# Fitting an antibody to a Haloarcula CBS domain protein

Let us begin with a tyrosine. It sits in a loop of our target, a CBS domain-containing protein from Haloarcula, with glutamates close by, and both chains of an antibody Fv gather around it.

The target sequence is: MNSLDTSIGQMMTKPVKTVDSELSARDVSKLLASEAVGPVVVETEYGRGILTKTDIIAGLRDGIDPDTTPVGDLMTTPVKTIEPGAPLEEAIDTMVEHSIKRLVVDGQADSVGILTTTDVMQELSPDLDRVVEMFAEG

The starting antibody is: VH: QVQLVQSGAEVKKPGASVKVSCKASGYTFTSYNIHWVRQAPGQGLEWMGRIKPKDGDTKYAPRLQDRVTMTRDTSTSTVYMELSSLRSEDTAVYYCARVDYDEYSFDYWGQGTTVTVSS VL: DVVMTQSPLSLPVTLGQPASISCKSSQSLDLFKGKPLLNWFQQRPGQSPRRLIYEASTRASGVPDRFSGSGSGTDFTLKISRVEAEDVGVYYCMQHRYFPGTFGQGTRLEIK

Predicted starting complex, target first:
């Protein structure tokens, strides 16, 4: 099975937390620090966003009050969703088509995931090595 | 072939309650949230609240939170909206709608249920 | 609640000509990052509303390219480049930046 046929679920990292958009930047910062997790999914009544440590730091740089600023003000939107059963090729196509670097991975369980371009590159690295090896024998 | 099919028209007296149903089909019921929006005669749209079919979690518009209750039955793929202590200004068409989180929009709407509150 | 004000409320248009609908919010709909949280809906006579535009400028799936949205902050515009008979109906803007989400009062588009 080559890397492009690998399902998103087979390369899943740990699920990420989903937080309510009304939670303060300070409360979510504590969550991000204690969980040693990358981004979180932010849920609003009408949609979803992604919030990273970098987003919070940028907000602080720009003078937000972390005790009163809800994470819904800091999140990145829109996001695109992909099923964990989808092949990696579909994820790449979606990222390219919409010029986005992250996808929300949402399955049947209570948890969600985030797939990044970094995750994709890490999965593809072994296949690139195999291609180079094939041509070196040539 | 996503469908949201609502219950029929209701006529009620002031002070009564009404319960409108919204049956979903053509998709996985627990994967999308259902919102309720109403439209008074000759007026615009008013968001009433939403329910998450997955766990039954609800959130209501502050103006209505004391009078509105939303529930669901996963075995029948049906959402219910109940509005109590009806007033004449509650006369409206009531819509259920599904939210598409990727497009931040109500992608499928029920056909509407007319509720008339009159003495 | 955030007040959404549409203009005009009634818009007679000659078939084949452009139409423009304004929507103004009482508060900025801009995010720190991302596009403004403003949607446009169309309600044809006797029908349920349908989605047209989300995030101020992005057309929903299946919406003809003669519909376009623009704007930021408090000022938003829906344009129809060439009005067709099927475009008759009421158009609503909706903000969802602030809870609760709120709609404009609607703009009725009619063919002269």

Every structure and every effect on binding that we discuss is computed, and none is measured. Numbering runs sequentially along each chain. Antibody residues carry the label heavy or light, and the rest, including our tyrosine, Tyr46, belong to the target.

## 1. Light Lys35 to Pro

Our first step changes light Lys35 to Pro in CDR-L1, and it is predicted to be neutral. The lysine only grazes Thr77. Proline rests its ring against Thr77 and Pro78, and heavy Tyr104 gains a hydrogen bond to Thr77. These added contacts bring no clear advantage, so we keep the starting design.

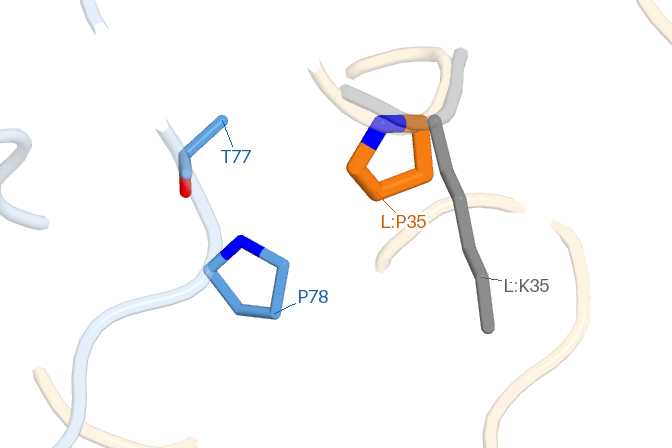
Light Lys35 to Pro beside Thr77 and Pro78, with the old side chain gray, the new one orange and target residues blue. Here and below, any dashes link polar atoms that lie close in one sampled model; the text counts only contacts that most of the models share.

## 2. Light Glu55 to His, light Gly101 to Leu

With light Glu55 to His and light Gly101 to Leu, computed binding goes down sharply. Beforehand, the CDR-L2 glutamate lies against Pro78, and the CDR-L3 glycine hydrogen-bonds to Tyr46 through its backbone. Leucine might crowd that tyrosine, but the variant cannot be placed reliably, and either edit could be responsible. We drop both.

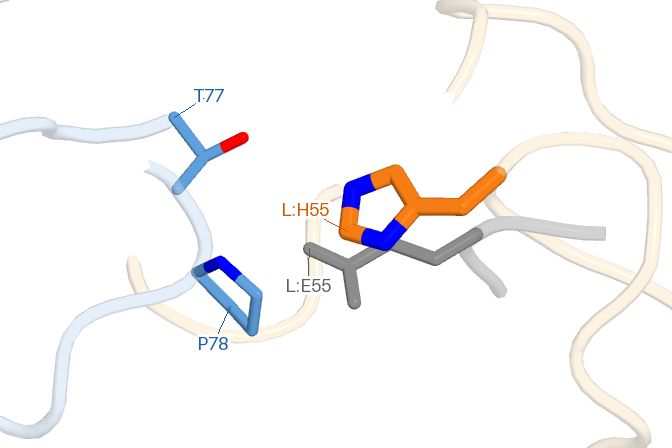
Light Glu55 to His, near Thr77 and Pro78.

## 3. Heavy Arg50 to Glu, heavy Tyr101 to Asp

Now take heavy Arg50 to Glu and heavy Tyr101 to Asp: predicted affinity is far lower. The CDR-H2 arginine forms a salt bridge with Glu45, while the CDR-H3 tyrosine covers Tyr46, Gly47 and Arg48. The new contacts are uncertain, but carboxylates would plausibly be repelled by this acidic loop. Neither edit stays.

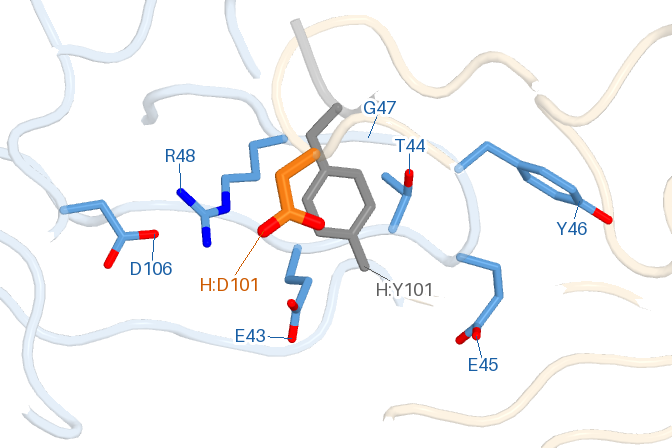
Heavy Tyr101 to Asp, laid onto the earlier design's pose, with Glu43 through Arg48 and Asp106.

## 4. Heavy Lys52 to Arg, heavy Asp102 to Thr, light Tyr54 to Arg

Combining heavy Lys52 to Arg, heavy Asp102 to Thr and light Tyr54 to Arg is predicted to be strongly deleterious. Originally, the lysine pairs with Glu43, the aspartate hydrogen-bonds to the side chain and backbone of Thr81, and the framework tyrosine brushes Lys80. Disturbing the bonds to Thr81 may be costly, but without a trustworthy structure we cannot tell. The starting design stands.

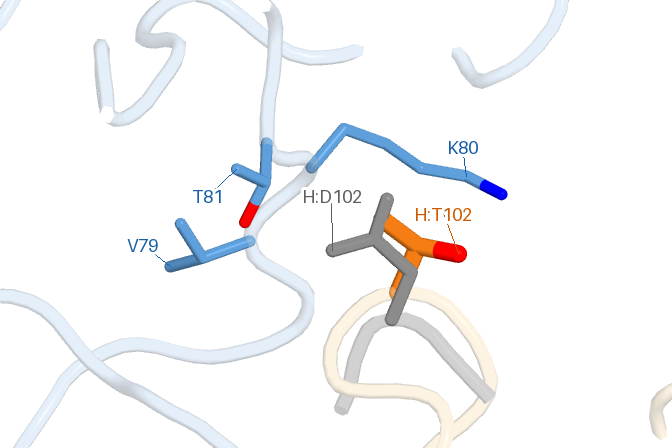
Heavy Asp102 to Thr, alongside Val79, Lys80 and Thr81.

## 5. Light Phe32 to Arg, light Lys33 to Asn

Back in CDR-L1, we try light Phe32 to Arg and light Lys33 to Asn, and computed binding goes up. The phenylalanine lies across Ala58, Gly59, Asp62 and Leu74 in the target's helices, with a backbone hydrogen bond to Asp73. Arginine keeps only the packing against Asp62 and Leu74, but adds a salt bridge to Asp62.

Next door, asparagine gives up the lysine's salt bridge to Asp55. In exchange it touches Thr76 and hydrogen-bonds to the backbones of Leu74 and Thr77. Polar partners seem to suit this mix of acids and available backbone, though we cannot separate the edits. Both go forward.

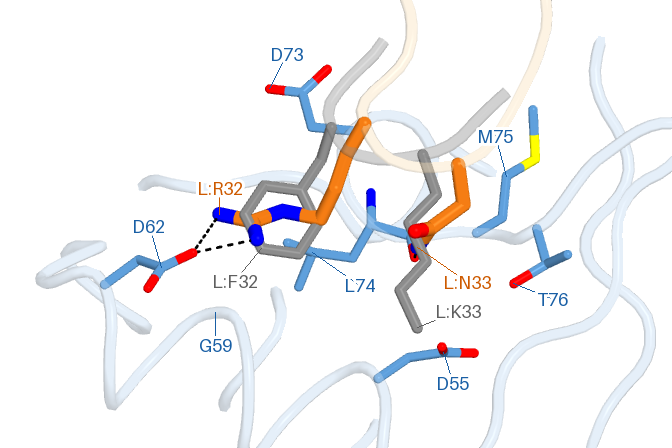
Light Phe32 to Arg and light Lys33 to Asn, among target residues including Asp55, Asp62, Leu74 and Thr76.

## 6. Light His96 to Ser

Light His96 to Ser, in CDR-L3, is predicted to be beneficial. Both side chains touch Tyr46, so look at the neighbours. Heavy Phe106 and light Met94 lose contact with Tyr46, while heavy Tyr101 gains a backbone hydrogen bond with Arg48, heavy Asp102 reaches Val79 and heavy Tyr104 reaches Thr44. Perhaps the smaller residue lets the target settle against CDR-H3. This becomes the best design so far.

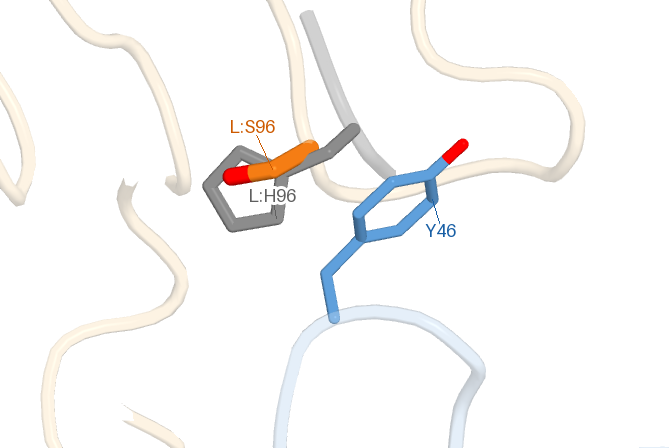
Light His96 to Ser, next to Tyr46.

## 7. Heavy Val99 to Leu

Changing heavy Val99 to Leu in CDR-H3 leaves predicted affinity about the same. Either aliphatic side chain gives Tyr46 a nonpolar surface to lean on. Elsewhere, light Arg32 gains packing against Asp62 and heavy Tyr104 loses Thr44. The extra carbon appears to be tolerated without helping, and valine stays.

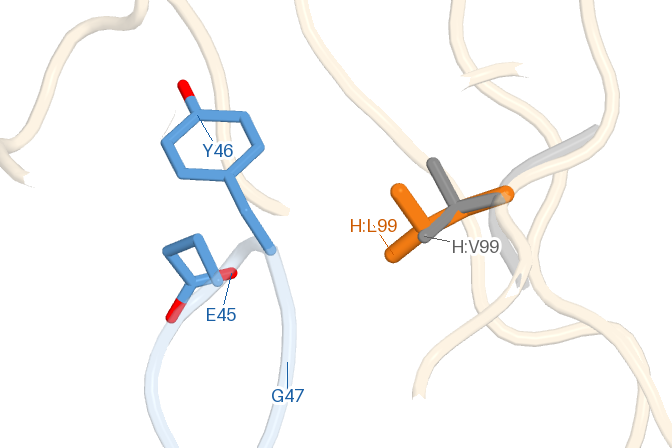
Heavy Val99 to Leu, with Glu45, Tyr46 and Gly47.

## 8. Heavy His35 to Arg

Next comes heavy His35 to Arg in CDR-H1, and computed binding goes down steeply. Histidine both hydrogen-bonds to the Glu45 backbone and sits against Tyr46. Arginine trades this for a hydrogen bond to Tyr46. Heavy Phe106 regains Tyr46, but CDR-H3 loses packing on Glu43 and Val79 and a backbone bond with Arg48. The long, charged side chain probably fits poorly where a compact ring sits, so we keep histidine.

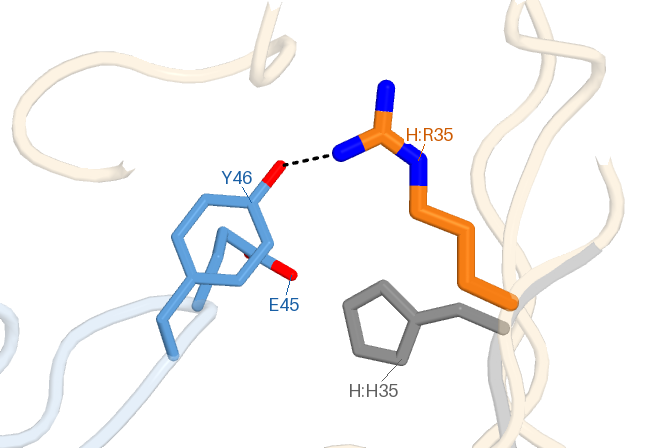
Heavy His35 to Arg, beside Glu45 and Tyr46.

## 9. Heavy Tyr101 to His

Heavy Tyr101 to His is predicted to be neutral. Histidine retains the packing and backbone bond with Arg48, but lets go of Glu43, Thr44, Tyr46 and Gly47. That suggests the tyrosine's broader reach contributes little overall. The best design so far is unchanged.

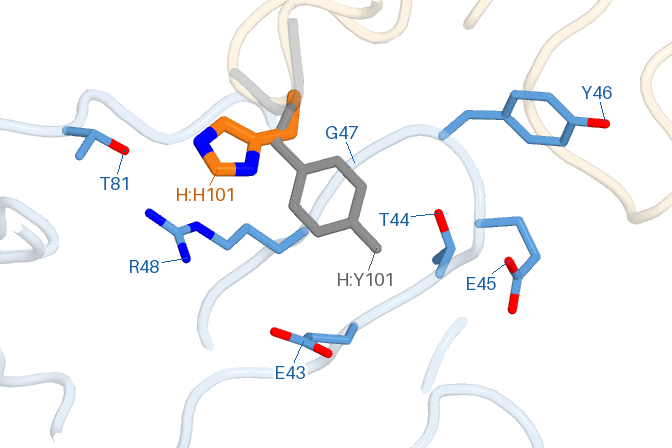
Heavy Tyr101 to His, with Glu43 through Arg48 and Thr81.

## 10. Heavy Tyr104 to Pro, light Asn33 to Arg, light Pro100 to Gly

With heavy Tyr104 to Pro, light Asn33 to Arg and light Pro100 to Gly, predicted affinity is lower. The CDR-H3 tyrosine spans Thr44, Tyr46, Gly47, Arg48 and Thr77 and hydrogen-bonds to the Arg48 backbone, whereas proline touches only Tyr46.

The asparagine, by now hydrogen-bonded to Asp55, gives way to an arginine that forms a salt bridge there, and the glycine adds a backbone bond to Tyr46. Heavy Arg50, however, loses its salt bridge to Glu45. The missing aromatic ring is a plausible cause, though it is not isolated. We carry none of these forward.

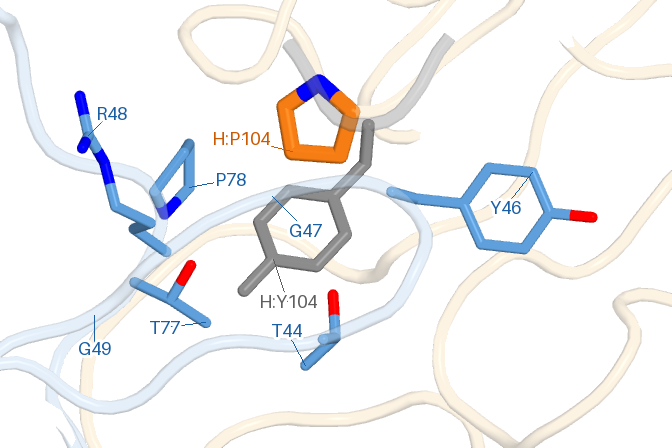
Heavy Tyr104 to Pro, among target residues including Thr44, Tyr46, Arg48 and Thr77.

## 11. Light Ser96 to Met, light Gly101 to Ile

This step pairs light Ser96 to Met with light Gly101 to Ile, and is predicted to be deleterious. Methionine still touches Tyr46, and isoleucine adds packing there while preserving the backbone bond. Heavy Asp102 and heavy Tyr104 gain polar contacts, but heavy Val99 loses Tyr46, heavy Tyr101 loses Thr44 and heavy Tyr104 loses Thr77. Bulk on the light side may push the loop out of its heavy-chain seat. We set both edits aside.

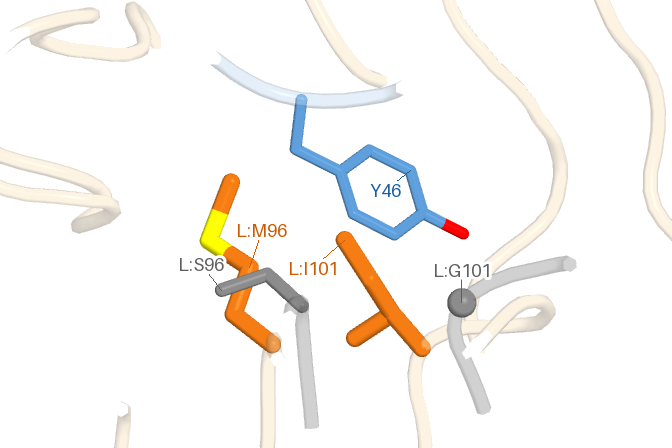
Light Ser96 to Met and light Gly101 to Ile, around Tyr46.

## 12. Heavy His35 to Tyr, light Phe99 to Val, light Pro100 to Leu

After heavy His35 to Tyr, light Phe99 to Val and light Pro100 to Leu, computed binding goes down. Tyrosine reproduces the histidine's contacts with Glu45 and Tyr46, and leucine, like proline, hardly meets Tyr46. Valine loses the phenylalanine's packing against Glu45, yet other residues gain packing on the same loop. The contacts do not clearly explain the decline, and we keep the previous residues.

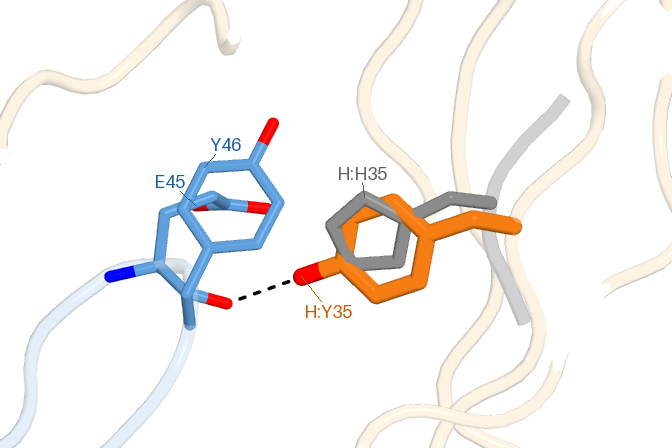
Heavy His35 to Tyr, beside Glu45 and Tyr46.

## 13. Heavy Tyr104 to Phe, light Phe99 to Pro

Heavy Tyr104 to Phe with light Phe99 to Pro leaves computed binding essentially level. Without the hydroxyl, the bond to the Arg48 backbone disappears, but the ring keeps its packing and adds Met75. Proline largely withdraws from Glu45, while heavy Phe106 and light Met94 return to Tyr46. Alongside step 10, this suggests that the ring of heavy Tyr104 matters more than its hydroxyl. Neither edit is adopted.

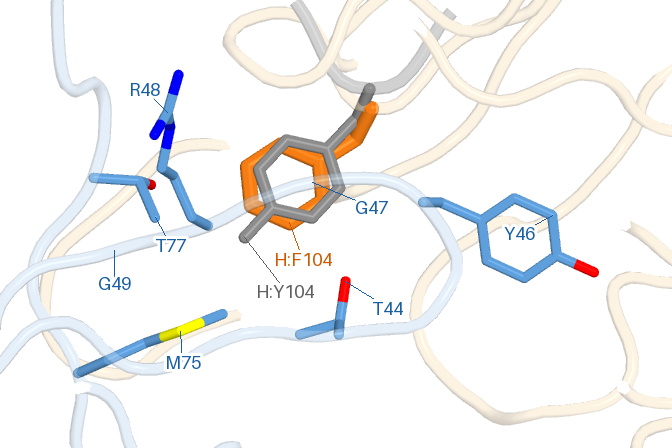
Heavy Tyr104 to Phe, among target residues including Tyr46, Arg48, Met75 and Thr77.

## 14. Heavy Tyr101 to Arg, light Asn33 to Gln, light Ser96 to Val

With heavy Tyr101 to Arg, light Asn33 to Gln and light Ser96 to Val, predicted affinity is higher. Arginine surrenders the tyrosine's backbone bonds and its contact with Tyr46, but forms salt bridges with Glu43 and Asp106, which may offset its closeness to the positive Arg48.

Glutamine keeps the asparagine's contacts and, being longer, adds hydrogen bonds to Thr76 and the Leu74 backbone. Valine touches Tyr46, as serine does. We cannot divide the credit, and all three are retained.

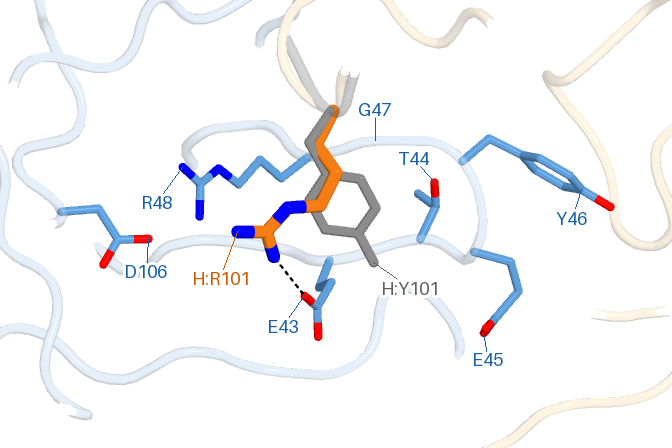
Heavy Tyr101 to Arg, with Glu43 through Arg48 and Asp106.

## What this target wants

Step 14 gives the best design overall, with far higher predicted affinity than the start and a confidently modelled interface. It differs from the start by heavy Arg101, light Arg32, light Gln33 and light Val96.

Its sequence is: VH: QVQLVQSGAEVKKPGASVKVSCKASGYTFTSYNIHWVRQAPGQGLEWMGRIKPKDGDTKYAPRLQDRVTMTRDTSTSTVYMELSSLRSEDTAVYYCARVDRDEYSFDYWGQGTTVTVSS VL: DVVMTQSPLSLPVTLGQPASISCKSSQSLDLRQGKPLLNWFQQRPGQSPRRLIYEASTRASGVPDRFSGSGSGTDFTLKISRVEAEDVGVYYCMQVRYFPGTFGQGTRLEIK

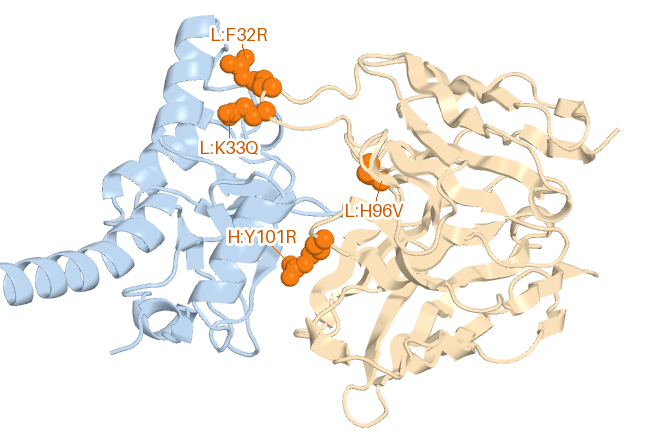
The whole final complex, with the target pale blue, the antibody pale orange and side chains that differ from the start as orange spheres.

So we return to Tyr46. The predictions favor an uncrowded pocket for it, with histidine at heavy 35, tryptophan at heavy 47, valine or leucine at heavy 99, a small residue at light 96 and glycine at light 101. An aromatic ring at heavy 104 covers the adjoining loop.

Around that pocket, they favor positive charges facing the target's acids: heavy Arg50 at Glu45, heavy Lys52 and heavy Arg101 at Glu43, light Arg32 at Asp62 and light Arg97 at Asp73. An amide at light 33 and aspartate at heavy 102 supply hydrogen bonds.

They clearly disfavor arginine at heavy 35. On the less direct evidence of combined edits, they also argue against acids facing the Glu43 to Glu45 stretch, bulky residues at light 96 and light 101, and removing the aromatic ring at heavy 104.